# Substitutions in a nanobody against a GatB/YqeY domain protein

The starting design was a 124-residue nanobody, modelled against a bacterial GatB/YqeY domain protein with its three binding loops (CDRs) lying across a helical surface and an adjoining loop. All structures and outcomes described here came from calculation, not experiment.

Target sequence: MSLKERLTEDMKQAMKSKEAGKLHLSVIRMVRANIKNVEIDSKQELSDDGVLDVVAKEVKMRRDSIEEFKKGNRPDLVENLEQEVAILMNYLPEQLSEAEVRTLVEQAVVEAKAVSPKDMGKVMAVLMPKVKGRADGKLVNTIVRELLNQ

Starting nanobody: QVQLVESGGGMVQPGGSLRLSCAASGFTIAFFPMAWVRRAPGKGPEWVSTIRALSGGTFYADSVKGRFTISRDNAKNTLYLQMNSLKPEDTALYYCARYSYGYEHPGSLDFDYWGQGTQVTVSS

Modelled complex:
């Protein structure tokens, strides 16, 4: 079942559940609207990878906002964002821990035979299929740079 | 008020089966990721299984994969754990839990509500 199909089926279930499904319905509709905007701009249908990119971007934006509101002592603004993140996570694959990401990066550096930061592209080519949608891109880049600058 | 009430525990022989139930009230379980967590005698909590909201799928600890099945009945607002091929090392107090925020990982224990647990004892 594709991510688009899952979003459609979950939207129907959320609609049937009325008030209990209201927040899920709101988030799913937003994701579907963003998918449609990307498809209009690119003039082609998104694959699951493209839909996954839309969802991951929405999670990142909300996580960044959550951190800013916590620093600004606005916990009143955090709760709804955390609930929206939890809903969006339903459409991402199981996330990797930092330790798991580090292990995959180490393996990718060895597999790509990378020895310096100039080899970043080779490492990412090996690594991206393994981490796409499963880890924060900032975390991945940080760990790759750490290992290549040794 | 959120409540989680586990049942279905008991004593079984190795190789036996049990089905645990978790009756949820105060929220609709279809819209929340839920987990089973267990505490063996003298040990801390161990993640067993997760079910994501809606179509999000299921996940299992390596120690139970292929033997245990997590599911839910949305009409009854009830979470289940079907445990097959039980081993002595599965002996534990089993809890139903609701995730508090963010991401579930293998071994994540970030929950905002727990039940009181149901005892499973596997012995000859």
């Amino acid at each position: 079942m594709s991510l688009k199909e899952r979003l459609t089926e979950d939207m129907k279930q959320a609609m049937k559940s009325k008030e209990a499904g209201k927040l899920h319905l709101s988030v799913i509709r937003m994701v579907r609207a963003n998918i449609k905007n990307v498809e209009i701009d690119s003039k082609q249908e998104l694959s699951d990878d493209g839909v996954l990119d839309v969802v991951a971007k929405e999670v990142k934006m909300r996580r960044d906002s959550i951190e800013e509101f916590k620093k600004g002592n606005r916990p009143d603004l955090v709760e709804n964002l955390e609930q929206e993140v939890a809903i969006l996570m339903n459409y991402l694959p199981e996330q990797l821990s930092e330790a798991e990401v580090r292990t995959l990066v180490e393996q990718a550096v060895v597999e790509a035979k990378a020895v310096s930061p100039k080899d970043m592209g080779k490492v990412m080519a090996v690594l991206m299929p393994k981490v796409k949608g499963r880890a924060d891109g900032k975390l991945v880049n940080t760990i790759v740079r750490e290992l290549l600058n040794q | 008020q959120v409540q989680l009430v586990e049942s279905g525990g008991g004593m079984v022989q190795p190789g036996g089966s049990l089905r645990l139930s978790c009756a949820a009230s105060g929220f609709t379980i279809a819209f929340f990721p839920m987990a089973w967590v267990r505490r063996a005698p003298g040990k801390g909590p161990e993640w067993v299984s997760t079910i994501r909201a809606l179509s999000g799928g299921t996940f299992y600890a390596d120690s139970v994969k292929g033997r245990f099945t997590i599911s839910r009945d949305n009409a009854k607002n009830t979470l289940y754990l079907q445990m097959n091929s039980l081993k002595p090392e599965d002996t534990a107090l089993y809890y139903c839990a609701r995730y508090s925020y963010g991401y579930e990982h293998p071994g994540s224990l970030d929950f905002d509500y727990w039940g009181q647990g149901t005892q499973v004892t596997v012995s000859s």

Numbering runs sequentially along each chain, not by an antibody scheme. In CDR1, Phe31 rested on the target's helical stretch from Ala14 to His24. In CDR2, Leu54 and Ser55 met the target around Asp10, while Arg52 reached the backbone of target Leu92 and Pro93. CDR3 touched target Glu82, Glu94 and Gln95. Each round compared one nanobody substitution with the parent, the best design up to that point.

## Round 1: serine 55 to histidine

Ser55 lay against target Arg6 and hydrogen-bonded to Arg6 and Asp10 through both backbone and side chain. Predicted affinity decreased sharply with histidine, and no reliable pose emerged. A bulky ring probably could not reproduce the close bonds of a small hydroxyl.

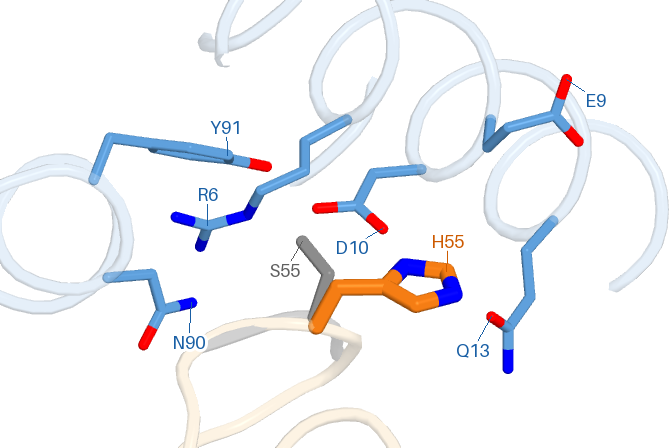
Serine 55 (gray) to histidine (orange), with target residues including Arg6 and Asp10 in blue. Dashes in these pictures mark polar contacts in a single prediction; the discussion ignores those that don't recur across predictions.

## Round 2: leucine 54 to phenylalanine

Leu54 nestled among target Asp10, Gln13 and His24. The calculation strongly disfavored phenylalanine and left its placement uncertain. Both residues are hydrophobic, so size or shape was the likely problem.

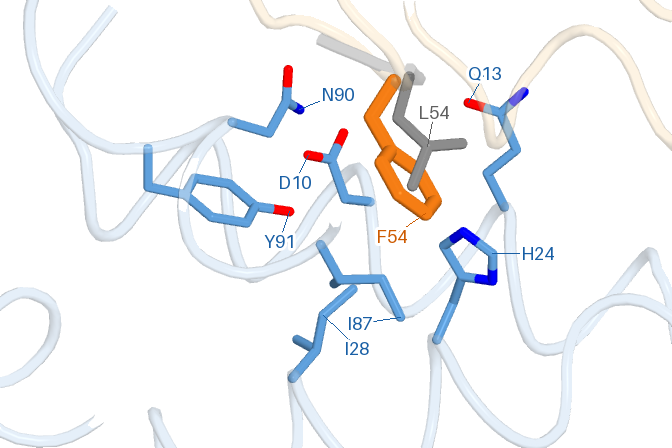
Leucine 54 to phenylalanine, near target Asp10, Gln13 and His24.

## Round 3: alanine 30 to histidine

Ala30, in CDR1, only grazed target Gln13. The histidine variant was expected to be a much weaker binder and had no dependable pose. So slight an original contact did not explain the loss.

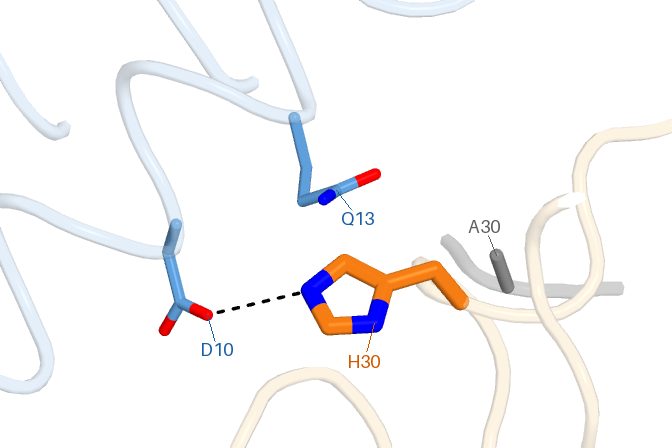
Alanine 30 to histidine, beside target Asp10 and Gln13.

## Round 4: glycine 107 to arginine

Gly107, in CDR3, had no consistent contact with the target. Arginine was predicted to be advantageous, and this variant became the parent.

Arg107 formed salt bridges with target Glu94 and Glu100 and a hydrogen bond to the Gln95 backbone. Elsewhere, nanobody Arg52 gained contact with target Asn90, and nanobody Tyr103 with target Ala86. A long, positively charged side chain probably helped by reaching an acidic patch that glycine had left unused.

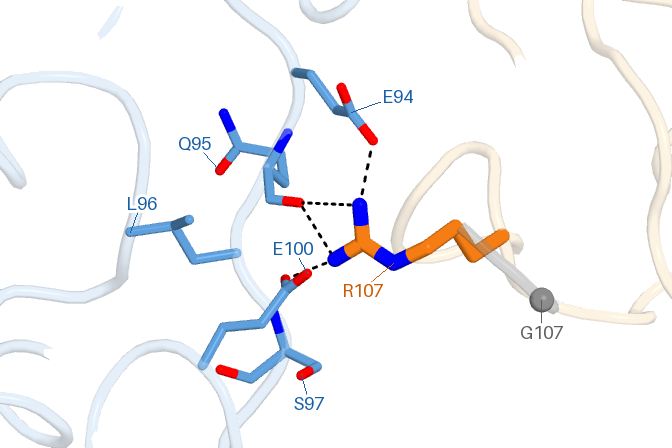
Glycine 107 to arginine, with target Glu94, Gln95 and Glu100.

## Round 5: leucine 54 to phenylalanine

In the parent carrying Arg107, Leu54 still touched target Asp10, Gln13 and His24. Phenylalanine was again predicted to be severely damaging, with no trustworthy pose. The added salt bridges apparently could not offset a poor fit in CDR2.

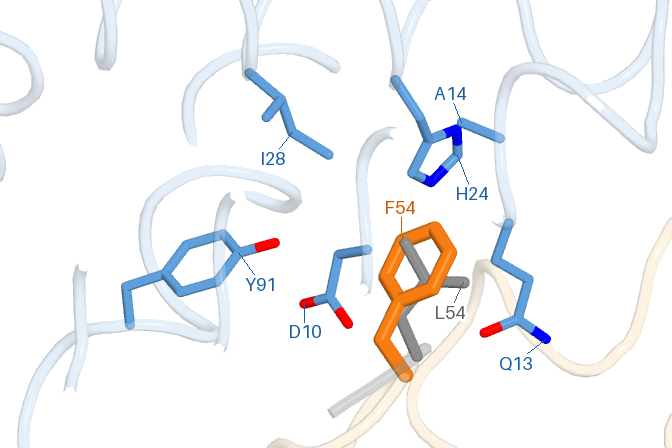
Leucine 54 to phenylalanine, among target Asp10, Gln13, Ala14 and His24.

## Round 6: serine 55 to aspartate

Ser55 bonded to two oppositely charged target residues, Arg6 and Asp10. By the model, the aspartate variant was far less likely to bind, and its position was unresolved. Aspartate might attract Arg6, but it lacks serine's hydroxyl donor and would probably repel Asp10.

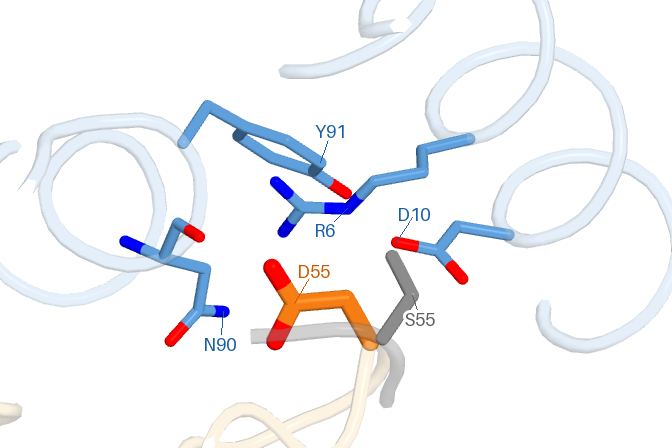
Serine 55 to aspartate, laid onto the parent's pose beside target Arg6 and Asp10.

## Round 7: arginine 52 to glutamate

Arg52 hydrogen-bonded to the backbone of target Met89, Leu92 and Pro93 and leaned on Asn90. With glutamate, predicted affinity decreased steeply, and no convincing complex formed. Backbone carbonyls need hydrogen-bond donors, so losing those of arginine was a plausible cause.

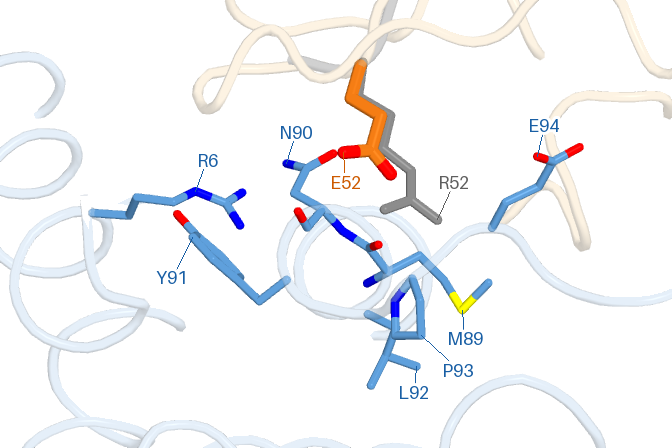
Arginine 52 to glutamate, overlaid on the parent's pose near target Met89, Leu92 and Pro93.

## Round 8: phenylalanine 59 to aspartate

Phe59, in CDR2, rested against target Glu94. The aspartate variant was expected to be a weaker binder. Asp59 put a negative charge close to Glu94, suggesting repulsion. Nanobody Tyr101 and Tyr103 also lost their respective contacts with target Glu82 and Ala86. Nanobody Arg52 traded its bond to the target backbone at Met89 for one at Asn90, and His105 gained contact with target Ser97.

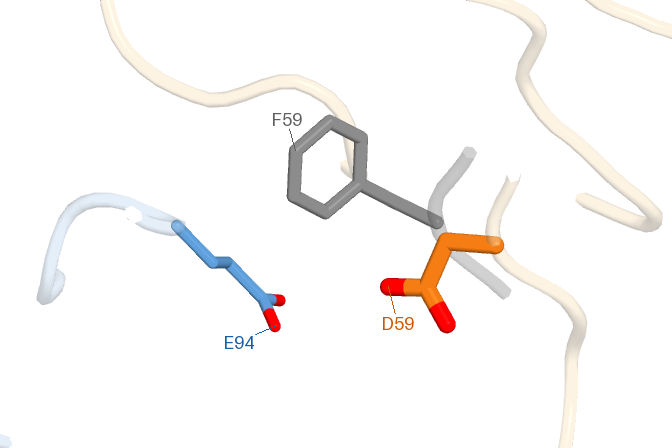
Phenylalanine 59 to aspartate, next to target Glu94.

## Round 9: phenylalanine 31 to histidine

Phe31 covered target Ala14, Ser17, Ala20, Gly21 and His24, and its backbone hydrogen-bonded to His24. Histidine was heavily disfavored by the calculation, which could not place the nanobody reliably. This patch of mostly small residues probably suited a broad nonpolar ring better than a polar one.

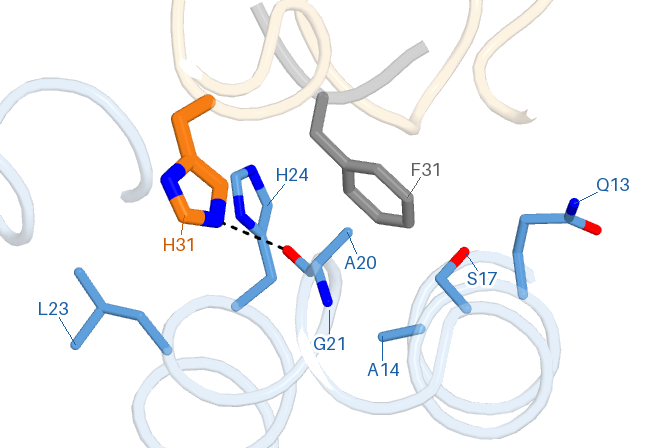
Phenylalanine 31 to histidine, with target Ala14, Ser17, Ala20, Gly21 and His24.

## Round 10: leucine 54 to isoleucine

Leu54, against target Asp10, Gln13 and His24, was exchanged for its isomer. Predicted affinity decreased greatly, and the pose was uncertain. Isoleucine has the same volume but branches nearer the backbone. Together with the phenylalanine results, this suggested that the site selected for leucine's shape as well as its hydrophobicity.

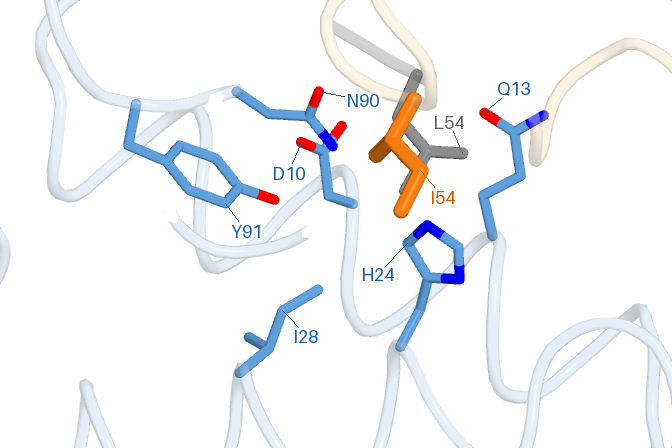
Leucine 54 to isoleucine, placed on the parent's pose near target Asp10, Gln13 and His24.

## Round 11: glycine 56 to leucine

Gly56, in CDR2, lightly brushed target Arg6 and Asn90. Leucine was predicted to be very damaging and gave no settled pose. Glycine may have permitted a loop conformation, or a close approach, that a large side chain disturbed.

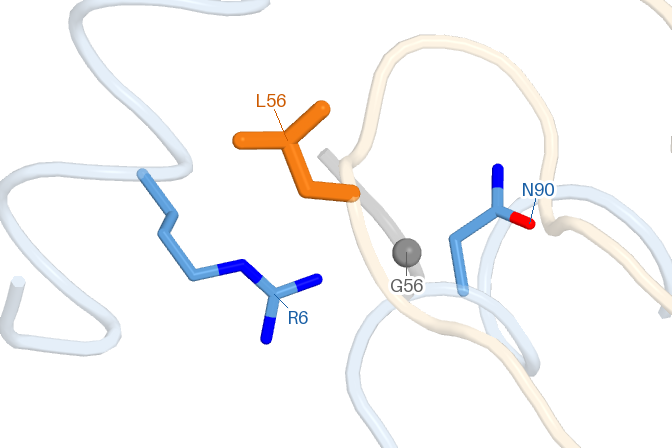
Glycine 56 to leucine, superimposed on the parent's pose by target Arg6 and Asn90.

## Round 12: glycine 102 to threonine

Gly102, in CDR3, made only marginal contact with target Glu82. Predicted affinity increased with threonine, which joined Arg107 in the parent.

Thr102 sat against Glu82. Nanobody Arg52 gained a hydrogen bond to the target's Asn90 backbone, while nanobody Tyr103 lost contact with target Ala86. The compact side chain may have filled a gap or restrained the loop.

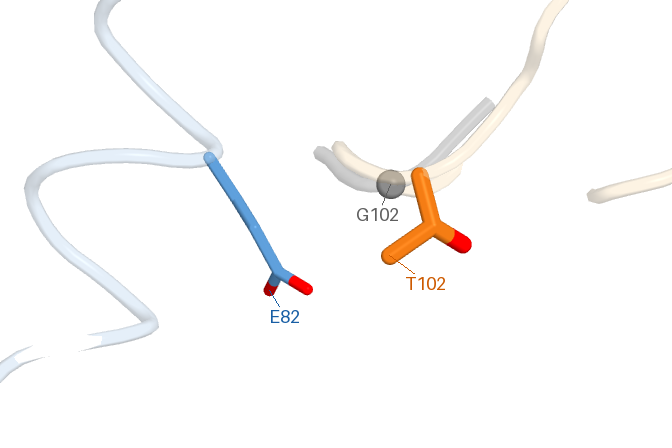
Glycine 102 to threonine, beside target Glu82.

## Round 13: leucine 54 to phenylalanine

With Thr102 and Arg107 present, Leu54 retained its contacts with target Asp10, Gln13 and His24. The model once more rated the phenylalanine variant much less likely to bind and found no reliable pose. The same result in three backgrounds pointed to a local shape constraint.

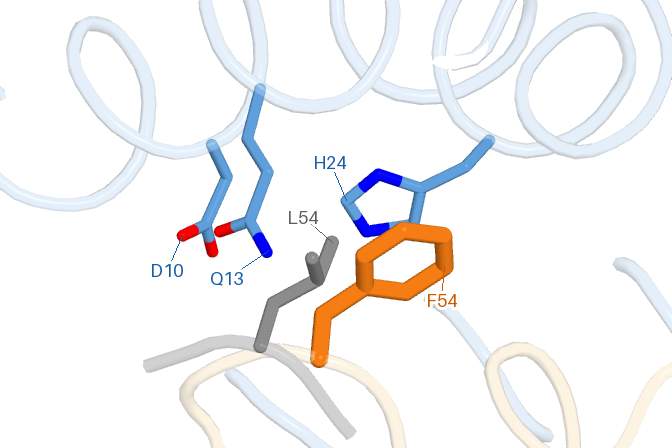
Leucine 54 to phenylalanine, alongside target Asp10, Gln13 and His24.

## Round 14: glycine 56 to histidine

Gly56 still scarcely met target Arg6 and Asn90. The histidine variant was expected to be a far weaker binder.

His56 nevertheless hydrogen-bonded to Arg6 and the Asn90 backbone and pressed against target Asn90 and Tyr91. Nanobody Tyr103 also gained contacts with target Ala86, Met89 and Asn90. However, nanobody Phe31 lost its backbone bond to target His24, and Arg52 lost its bonds to the target backbone at Met89 and Asn90. As with leucine, added bulk may have displaced more valuable interactions.

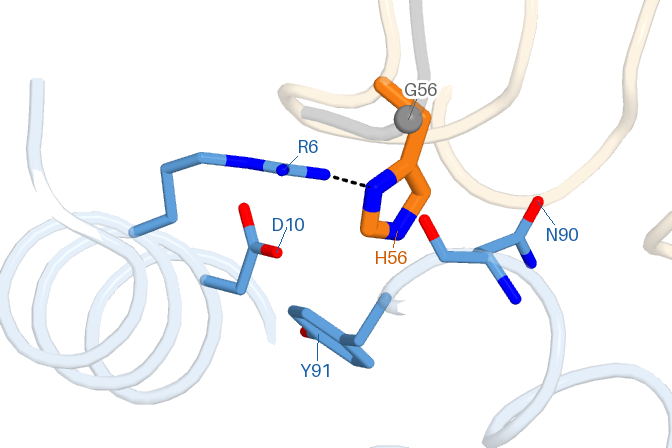
Glycine 56 to histidine, with target Arg6, Asn90 and Tyr91.

## Round 15: tyrosine 101 to proline

Tyr101, in CDR3, lay against target Glu82 and Gln83. Proline was favored by the calculation and was carried forward with Thr102 and Arg107.

Pro101 kept both contacts, and nanobody His105 gained one with target Leu96. Nanobody Arg52 lost its bond to the target's Asn90 backbone, and nanobody Glu104 lost a salt bridge to target Arg63. These changes did not readily explain the gain. Proline restricts the backbone, so it may have held the loop in a suitable shape.

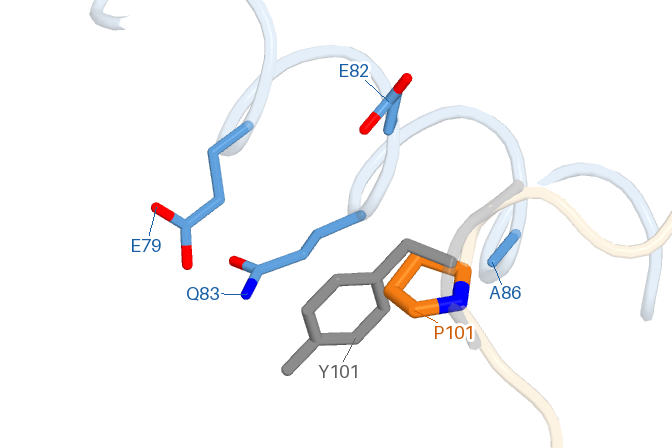
Tyrosine 101 to proline, near target Glu82 and Gln83.

## Round 16: phenylalanine 31 to tyrosine

Phe31 still spanned the target patch from Ala14 to His24, and tyrosine added one hydroxyl to its ring. The substitution was predicted to be highly damaging, leaving no credible pose. Read alongside histidine, it suggested that the patch accommodated polar ring groups poorly.

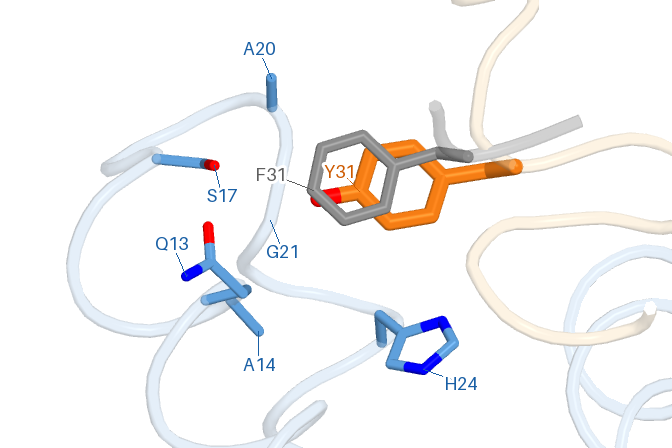
Phenylalanine 31 to tyrosine, by target Ala14, Ser17, Ala20, Gly21 and His24.

## Round 17: arginine 52 to glutamine

Arg52 bonded to the backbone of target Met89, Leu92 and Pro93 and touched Asn90. Glutamine brought a large decrease in predicted affinity and an indeterminate pose. Unlike glutamate, it is neutral and can donate hydrogen bonds, so arginine's reach, positive charge or array of donors probably mattered.

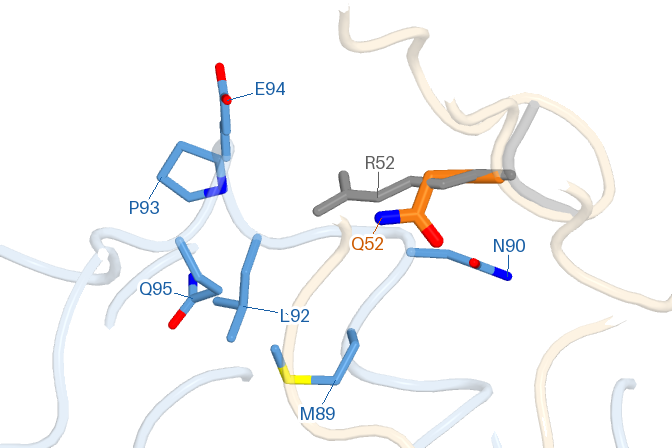
Arginine 52 to glutamine, with target Met89, Asn90, Leu92 and Pro93.

## Round 18: alanine 53 to threonine

Ala53, in CDR2, made only faint contact with target His24 and Asn90. The calculation strongly disfavored threonine and produced no secure placement. A branched side chain may have crowded the loop between Arg52 and Leu54, although the contacts did not establish this.

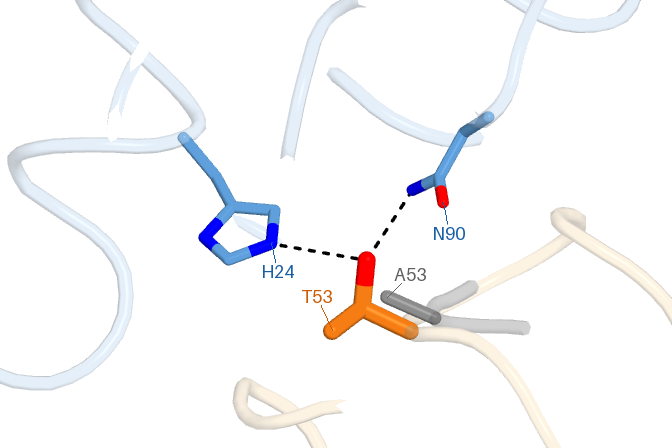
Alanine 53 to threonine, near target His24 and Asn90.

## The resulting design

The best design came from round 15 and combined tyrosine 101 to proline, glycine 102 to threonine and glycine 107 to arginine. It was expected to be a much stronger binder than the starting design, and its interface was modelled with confidence.

Final nanobody: QVQLVESGGGMVQPGGSLRLSCAASGFTIAFFPMAWVRRAPGKGPEWVSTIRALSGGTFYADSVKGRFTISRDNAKNTLYLQMNSLKPEDTALYYCARYSPTYEHPRSLDFDYWGQGTQVTVSS

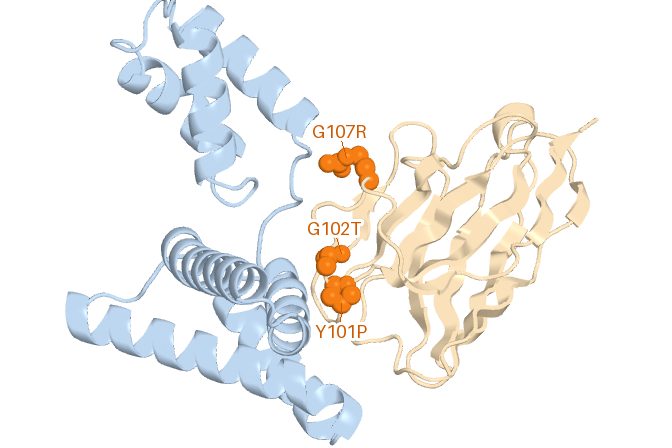
The whole final complex, with the target pale blue, the nanobody pale orange and the side chains that differ from the start as orange spheres.

## What this target wants from a binder

The predictions favored keeping four nanobody anchors. These were a nonpolar phenylalanine at 31 over the target's Ala14 to His24 patch, arginine at 52 to bond with the target backbone, leucine's particular shape at 54, and a small serine at 55 to engage target Arg6 and Asp10.

The predicted gains all lay in CDR3. The model favored proline at 101 and threonine at 102 against target Glu82, and a long, positive arginine at 107 toward target Glu94 and Glu100.

The calculations argued against even conservative replacements of the anchors, and against a negative charge at 59, where phenylalanine met target Glu94. They also disfavored enlarging nanobody Ala30, Ala53 or Gly56, where sparse contact did not mean that there was room for a bigger side chain.